Target, a carrier domain-containing protein from Bacteria: MPDSTKLEHRIAALFSDKLNVQVPSLETDLIETGLVDSLTFVEFLAHLEQDFAIHVSLEDLEIDHFRTITSIAAFVATKSHNGIRASARK
Starting binder, a nanobody: DVQLVESGGGLVQPGGSLRLSCAASESISSGASLAWYRQGPGEQRELVAVIIGESKTLYADSVKGRFTISRDNAKNMVYLLMSNLRPEDTAVYYCNRLYYGPWGQGTQVTVSS

Predicted structure:
């Protein structure tokens, strides 16, 4: 299992350190709070792609992926794992 | 709550172009994420294009290179410029804020010879 707890903390730190947003818990609903509907969301996506070396496509914008920090961590783990697997095949 | 009303649909031949418009009832935050969705006959509504804030755009692979989403905050408008249209683009097109629930009536696009 990937370091999901470590990923969750890294993503929480992304919000606090890069975006100046303190998310109260890993289960806080980021959609309901309006974070998705703000300029911080575009900055968040840029940092997510850069810091975790992943690409976010339109298909990846499924609501379940971005509702909570826990969901985002699971999504990042899946994208990183798939990328590693694809590289190994070459 | 902001009301979004779609227009600009119609009947077009394959290879043709259309520009869809989405009029908002009041100002939309420049930071808002706005999207076009579509629903074909017997299909579920699917995300087609997103504009996140004022500059970041994402497209479904099926429309990439053919469709362009844009916004004009001064006019409270969102647009979808569709070119090189194909029969499989036939659908009711909806404009909405990303992840938000209430839907307008949409605008029908029919691509047929």
């Amino acid at each position: 299992m990937p370091d999901s707890t470590k990923l969750e903390h890294r993503i929480a730190a992304l919000f606090s350190d890069k975006l100046n947003v303190q998310v109260p818990s890993l289960e806080t609903d980021l959609i309901e709070t309006g974070l998705v509907d703000s300029l911080t969301f575009v900055e968040f996506l840029a940092h997510l792609e850069q810091d975790f070396a992943i690409h976010v496509s339109l298909e990846d914008l499924e609501i379940d992926h971005f509702r909570t920090i826990t969901s985002i961590a699971a999504f990042v783990a899946t994208k990183s794992h798939n990328g590693i697997r694809a590289s190994a095949r070459k | 709550d902001v009301q979004l009303v779609e227009s600009g649909g119609g009947l077009v031949q394959p290879g043709g172009s259309l520009r869809l418009s989405c009029a908002a009832s009041e100002s939309i935050s420049s930071g808002a994420s706005l999207a076009w969705y579509r629903q074909g006959p017997g299909e579920q509504r699917e995300l087609v294009a997103v504009i996140i804030g004022e500059s970041k755009t994402l497209y479904a692979d099926s429309v990439k290179g053919r469709f362009t989403i844009s916004r004009d905050n001064a006019k409270n408008m969102v647009y979808l410029l569709m070119s090189n249209l194909r029969p499989e683009d036939t659908a009711v097109y909806y404009c909405n804020r990303l992840y938000y629930g209430p839907w307008g009536q949409g605008t029908q696009v029919t691509v047929s010879s």

Residues are numbered sequentially along each chain as shown. The binder sits on a largely greasy patch of the target. F41, V42 and L45 lie on a helix, L58 and I63 are in helices nearby, and L61 is in a loop. Acidic D37, E49, E59 and E62 are scattered around them. In the starting design, binder I52 (CDR2) packs on F41 and V42, binder L58 (CDR2) on the target's L58 and L61, and binder Y99 (CDR3) on I31, V36, L61 and I63. Binder R97 (CDR3) forms a salt bridge with D37. No laboratory test stands behind what follows: every structure, and every effect on binding, is the output of a prediction model.

Start with the variant L58T/Y59L/Y100P. In CDR2, binder L58 packs on the target's L58 and L61, while Y59 only grazes that same L58. Y100, in CDR3, has no steady contact. Does L58T/Y59L/Y100P reduce predicted binding to the target?

Yes, it reduces it, by a large predicted margin, and the starting design remains the current lead. The model finds no pose it trusts, so the new contacts can't be read. Threonine is shorter and more polar than leucine, which may suit a greasy spot poorly, but the three replacements can't be separated.

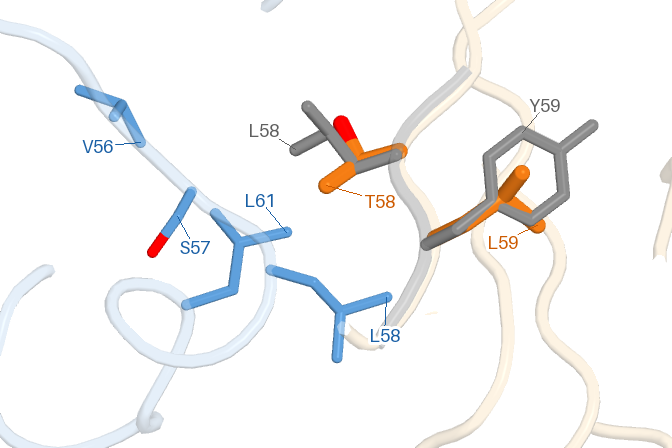
L58T and Y59L near target V56, S57, L58 and L61, with the old side chains in gray, the new ones in orange and the target's residues in blue. Only one of the repeated predictions is pictured each time, with dashes for its possible hydrogen bonds; only those that persist from model to model count as bonds in the text.

Next comes A32G/I52F/Y99W. Binder A32 (CDR1) lies loosely against D37, I52 packs on F41 and V42, and Y99 packs on I31, V36, L61 and I63 while its side chain hydrogen-bonds to the backbone of L61. Is A32G/I52F/Y99W expected to be affinity-enhancing or affinity-reducing?

Expected to be enhancing. The variant becomes the current lead, carrying all three replacements forward. F52 now also reaches L45 and L61, and W99 covers I31, F41, L61, E62, I63 and F66. The likely reason is that larger aromatic side chains bury more greasy surface, though the model doesn't show how much each replacement contributes.

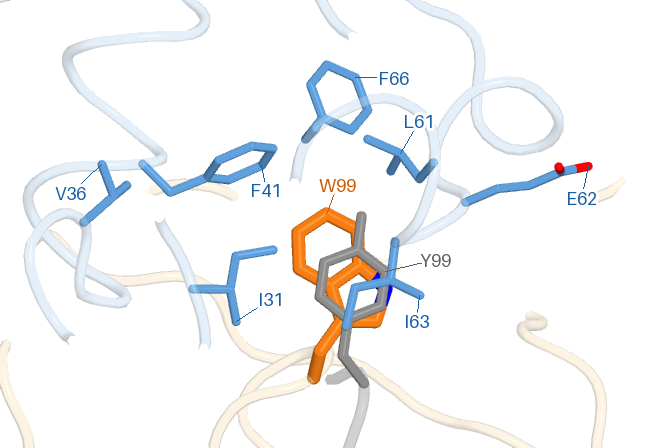
Y99W beside target I31, V36, F41, L61, E62, I63 and F66.

Binder G31 (CDR1) lightly touches L39 and V42, F52 packs on F41, V42, L45 and L61, and Y59 brushes the target's L58 and E59. Suppose someone swapped in G31A/F52L/Y59R. Would that be a predicted upgrade for binding?

No, more of a wash: predicted binding is about the same, and the current lead stays. L52 keeps only V42 as a packing partner, A31 touches what G31 did, and R59 still grazes L58. Leucine is smaller than phenylalanine but just as greasy, which may be why the swap is tolerated.

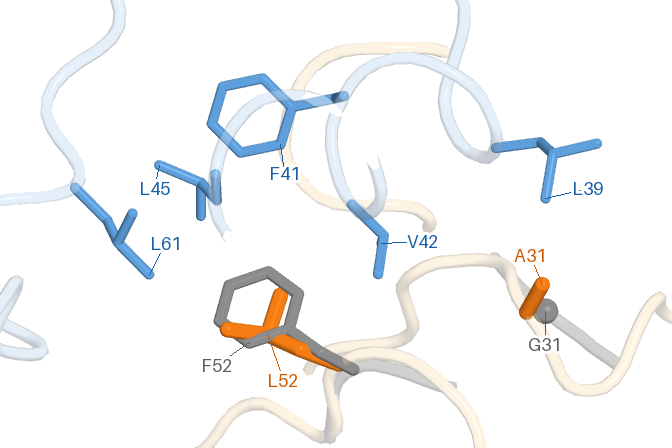
F52L and G31A near target L39, F41, V42, L45 and L61.

Now S29A/S33I/K56R. In CDR1, binder S29 barely meets L39, and S33 hydrogen-bonds to S38 through both its backbone and its side chain. In CDR2, K56 holds a salt bridge with E49. Does S29A/S33I/K56R weaken predicted binding?

No, the model has it strengthening binding, so this variant is the new current lead with all three replacements kept. I33 retains the backbone hydrogen bond to S38 and now packs on F41 and V42. R56 keeps the salt bridge and adds a side-chain hydrogen bond to the backbone of V56. A greasy side chain plausibly suits F41 and V42 better than serine does, but the credit is shared.

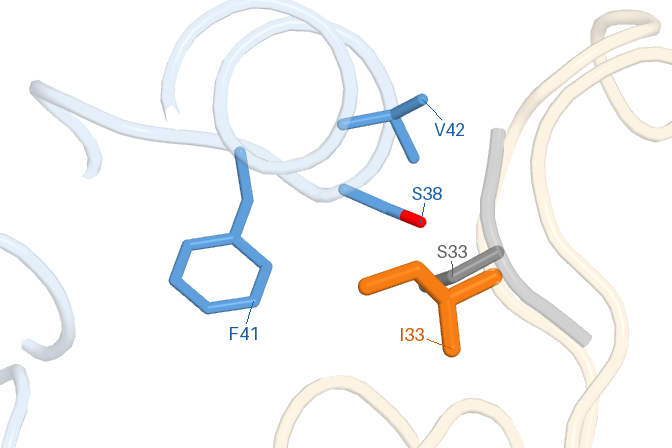
S33I beside target S38, F41 and V42.

In the current lead, binder Y100 packs on I31, V36, D37, S38 and F41 and hydrogen-bonds to the backbone of V36. G31 and G32 lie lightly along S38, L39 and V42, and E54 (CDR2) touches nothing steadily. Does G31I/G32P/E54N/Y100G reduce predicted binding?

Yes, it is predicted to reduce it, and the lead is unchanged. G100 loses all of the tyrosine's contacts, P32 packs on S38 and L39, and the backbone hydrogen bond from I33 to S38 disappears. Proline is rigid and may disturb the CDR1 loop, but four replacements moved together and none can be singled out.

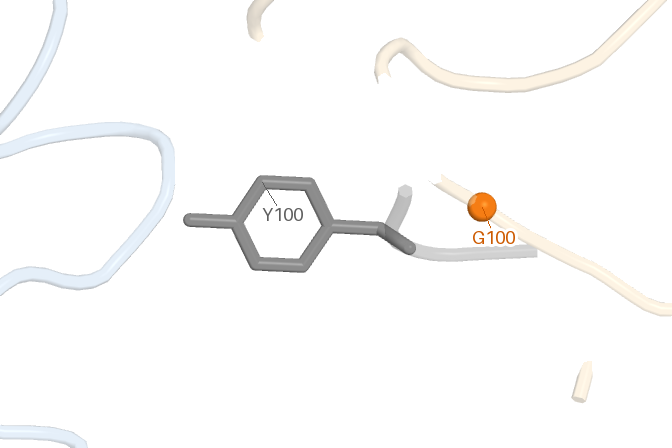
Y100G, with the old binder laid onto the new pose and no target residue close enough to be drawn.

What about S30G/E54N/S55G? Binder S30 (CDR1) only skims L39, while E54 and S55 have no steady contact. Is the variant expected to be affinity-enhancing or affinity-reducing?

Expected to be reducing, so the lead stays. N54 gains packing on V42, yet I33 loses its backbone hydrogen bond to S38 and Y100 loses its hold on V36. Glycine is more flexible than serine, so looser loops are one possible cause.

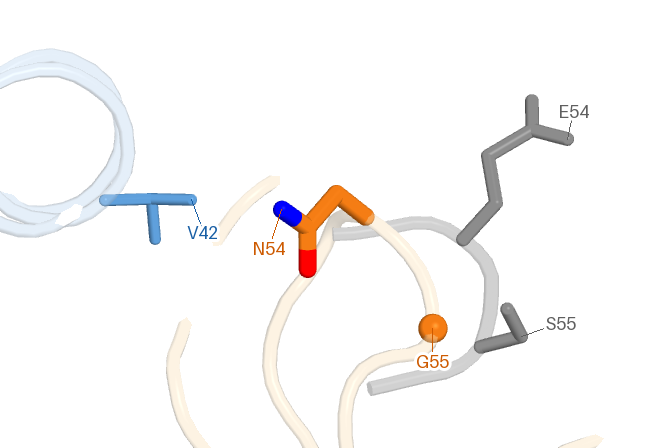
E54N and S55G near target V42.

Binder V50 (CDR2) packs on L61, G32 sits close to S38, L39 and V42, and Y100 has the broad contacts described above. Suppose someone swapped in G32V/V50Y/Y100D. Would that be a predicted upgrade?

No, a downgrade, and a large one by prediction. The lead holds. No trustworthy pose emerges, so there are no new contacts to compare. Tyrosine is much bulkier than valine and may not fit where V50 sits, but the other two replacements could matter as much.

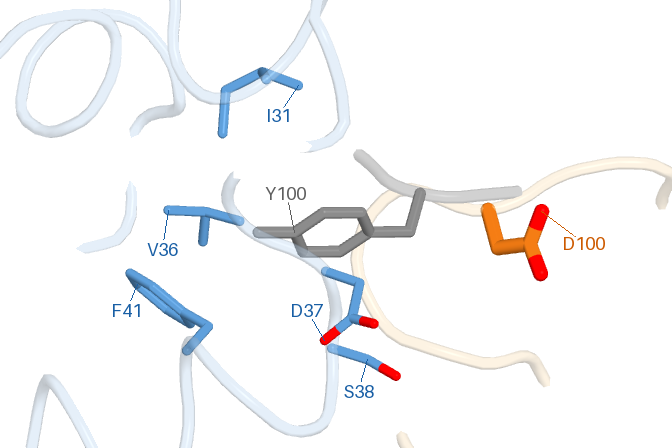
Y100D near target I31, V36, D37, S38 and F41.

Consider I33W/G53R/L58F/Y100R. Binder I33 packs on F41 and V42, G53 (CDR2) grazes V42, L58 packs on the target's S57 and L58, and Y100 spans I31 to F41. Does I33W/G53R/L58F/Y100R weaken predicted binding?

Yes, it does, and by a wide predicted margin; the lead is kept. F58 spreads over V56, S57, L58 and L61, but R100 has no steady contact and W33 gives up V42. Tryptophan may simply be too large for the space isoleucine fills. The wider reach of F58 doesn't rescue the variant.

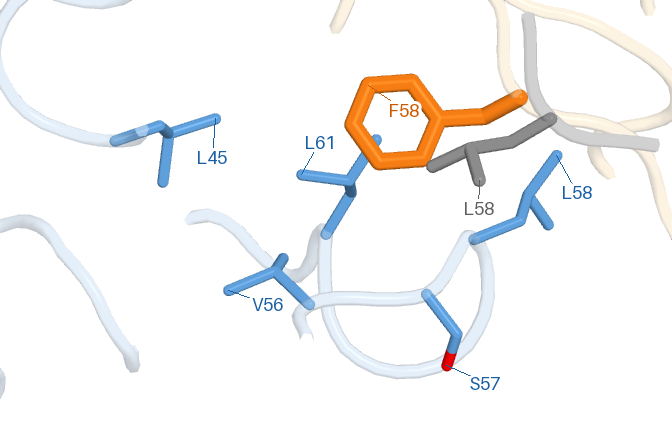
L58F near target L45, V56, S57, L58 and L61.

Take S30G/G53F/Y100E, which changes the same tyrosine along with two lightly placed residues: S30 near L39 and G53 near V42. Does it reduce predicted binding to the target?

Yes, predicted binding falls, and the lead stays. F53 packs on L39, E100 has no steady contact, and W99 gains a side-chain hydrogen bond to the backbone of L61. A bulky phenylalanine in place of glycine may strain the loop, though the contacts alone don't settle it.

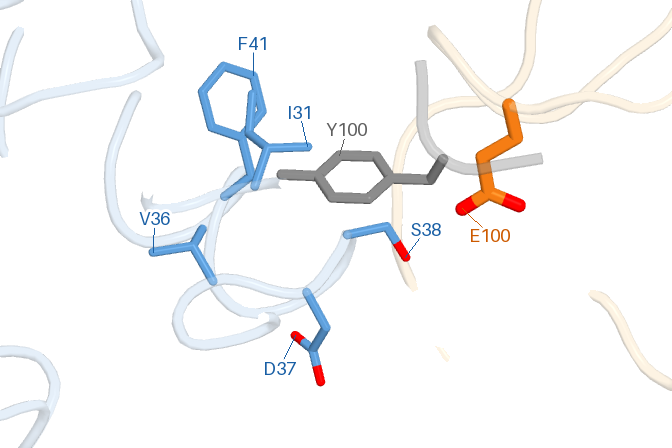
Y100E near target I31, V36, D37, S38 and F41.

Now G32N/L58I/L98Y/W99N. Binder W99 covers I31, F41, L61, E62, I63 and F66, its neighbor L98 (CDR3) just reaches F41, L58 packs on the target's S57 and L58, and G32 lies near S38. Is this expected to be affinity-enhancing or affinity-reducing?

Expected to be reducing, strongly so, and the lead is untouched. The model can't place this variant with confidence. Asparagine is small and polar, a likely mismatch for the greasy surface under W99, though three other replacements came with it.

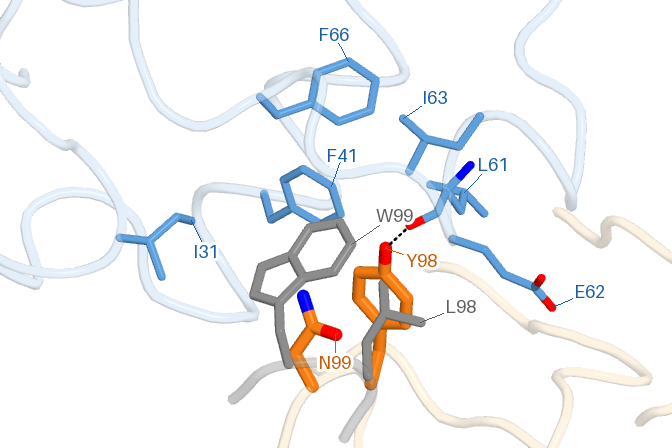
W99N and L98Y near target I31, F41, L61, E62, I63 and F66.

Binder S30, G31 and G32 all lie lightly along the stretch from S38 to V42. Suppose someone swapped in S30A/G31N/G32R. Would that be a predicted upgrade for binding?

No, a downgrade by prediction, and the lead remains. A30 and R32 both form backbone hydrogen bonds to S38, and R32 packs on S38 and L39. Meanwhile, the side chains of R56 and Y100 lose their hydrogen bonds to the target's backbone. The gains and losses don't fully explain the result; arginine's size and charge in place of glycine may be part of it.

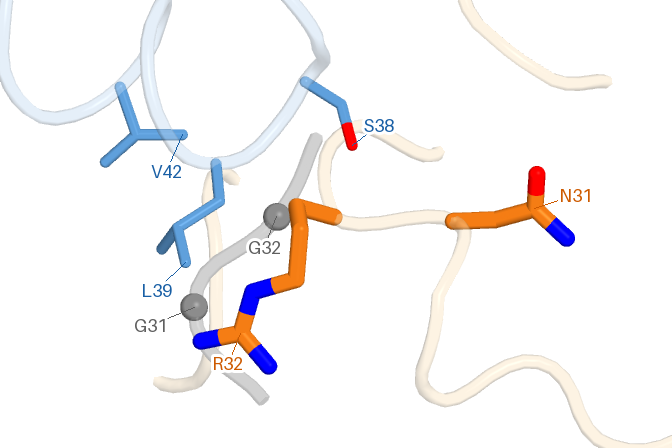
G32R and G31N near target S38, L39 and V42.

Next is G31A/I33E/F52P/L58A. Binder I33 packs on F41 and V42, F52 on V42 and L45, and L58 on the target's S57 and L58, while G31 barely meets L39 and V42. Does G31A/I33E/F52P/L58A weaken predicted binding?

Yes, heavily, according to the model, and the lead carries on unchanged. No reliable pose results. A charged glutamate facing F41 and V42 is a probable problem, but F52P and L58A also remove greasy bulk.

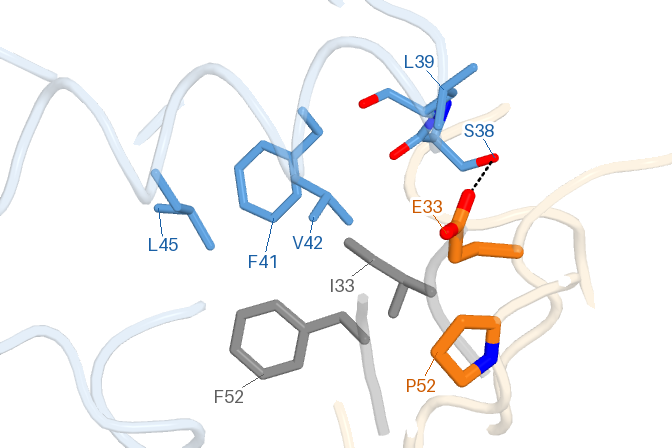
I33E and F52P near target S38, L39, F41, V42 and L45.

Then G31I/G53S/S55G/Y100E. Binder G31 and G53 touch the target only lightly, S55 not steadily at all, and Y100 packs on I31, V36, D37, S38 and F41. Does this variant reduce predicted binding?

No, it is predicted to increase it. The variant becomes the current lead, and all four replacements carry forward. E100 makes no steady contact, while G32 gains a backbone hydrogen bond to S38, V50 also packs on the target's L58, and W99 hydrogen-bonds to the backbone of L61. The contacts don't fully explain the gain, since much of Y100's packing is lost. They do suggest that this packing is dispensable.

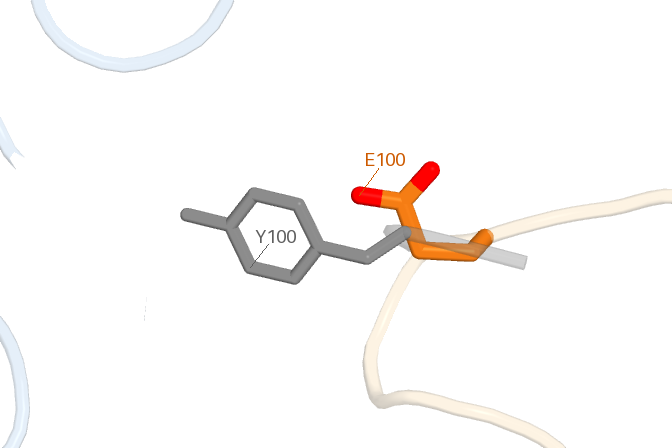
Y100E, with the old binder laid onto the new pose and no target residue close enough to be drawn.

Against this lead, try S30I/G32F/L58W/W99Y. Binder S30 skims S38 and L39, G32 has its backbone hydrogen bond to S38, L58 packs on the target's L58, and W99 covers its broad greasy patch. Is the variant expected to be affinity-enhancing or affinity-reducing?

Expected to be reducing, by a large margin, so the lead stays. The predicted pose isn't dependable. Tyrosine is smaller than tryptophan and would probably cover less of the patch, but the bulkier residues at 30, 32 and 58 may share the blame.

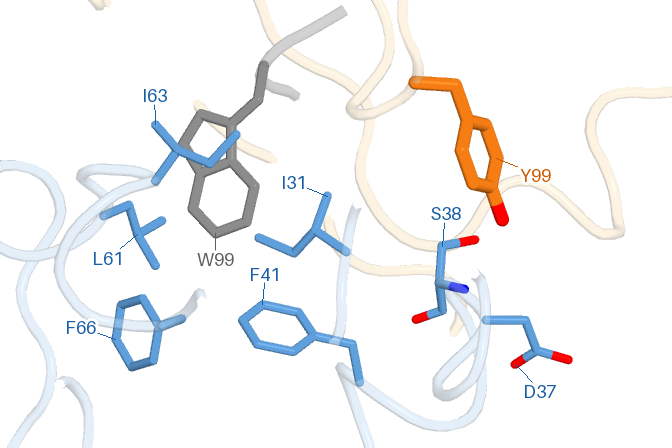
W99Y, laid onto the earlier design's pose, near target I31, D37, S38, F41, L61, I63 and F66.

Binder R56 has its salt bridge with E49 and its hydrogen bond to the backbone of V56, F52 packs on V42 and L45, and L58 packs on the target's L58. Suppose someone swapped in F52I/R56Y/L58F. Would that be a predicted upgrade?

No, a marked downgrade in the model's view, and the lead is retained. Y56 still hydrogen-bonds to E49, but being uncharged it can't form the salt bridge, a likely cost. F58 again spreads over V56, S57, L58 and L61 without improving the prediction.

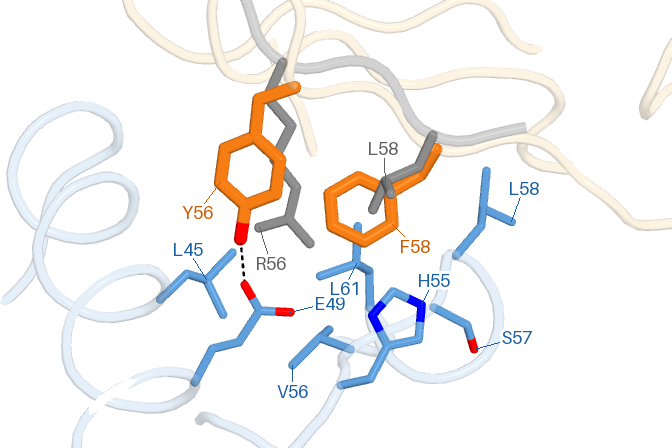
L58F and R56Y near target L45, E49, H55, V56, S57, L58 and L61.

Finally, S30E/F52L/Y59F. Binder S30 skims S38 and L39, F52 packs on V42 and L45, and Y59 grazes the target's L58. Does S30E/F52L/Y59F weaken predicted binding?

No, predicted binding looks essentially unaffected, and the lead keeps its place. E30 packs on L39, L52 keeps V42 but not L45, and F59 still makes only light contact. Leucine again seems greasy enough to stand in for phenylalanine.

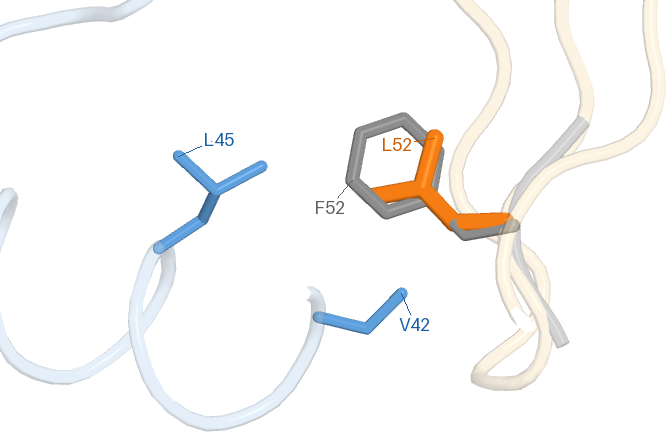
F52L near target V42 and L45.

The overall best is therefore the G31I/G53S/S55G/Y100E variant, built on the two earlier gains and predicted to bind far better than the starting design.

Best design: DVQLVESGGGLVQPGGSLRLSCAASESIASIGILAWYRQGPGEQRELVAVIFSEGRTLYADSVKGRFTISRDNAKNMVYLLMSNLRPEDTAVYYCNRLWEGPWGQGTQVTVSS

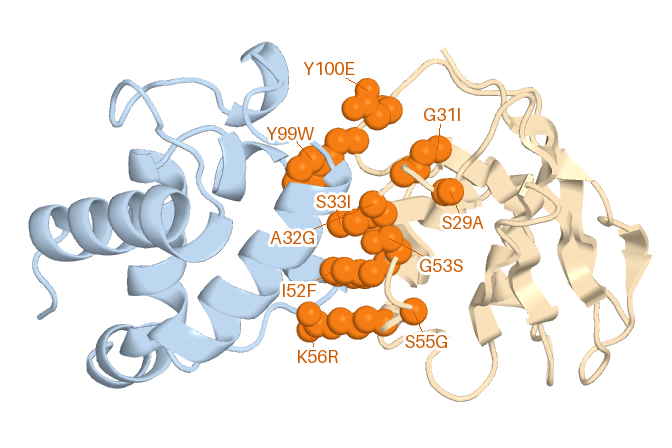
The whole complex, with the target in pale blue, the binder in pale orange and the side chains that differ from the start as orange spheres.

What does this target want from a binder? The predictions favor a broad aromatic at 99, where tryptophan covers I31, F41, L61, I63 and F66; asparagine and tyrosine there both came in much weaker variants. They favor a medium-sized greasy residue at 33 against F41 and V42, rather than glutamate or tryptophan. Position 52 also wants grease: phenylalanine leads, and leucine twice held level. Position 56 wants a positive charge for E49, with arginine in the best design.

Leucine at 58 is best left alone, since every variant that changed it fell far behind, even when phenylalanine touched more of the target. Glycine at 32 also looks worth keeping, as every larger residue tried there came with a loss. Position 100 is less clear: glutamate appears in both a weaker variant and the best one, so its neighbors matter. Proline in the loops is a risk, since each variant containing it lost ground. Most of these replacements arrived in groups, so these are leanings, not proofs. One loose end remains: binder D61 sits near the target's E59, and two like charges that close are usually unhelpful.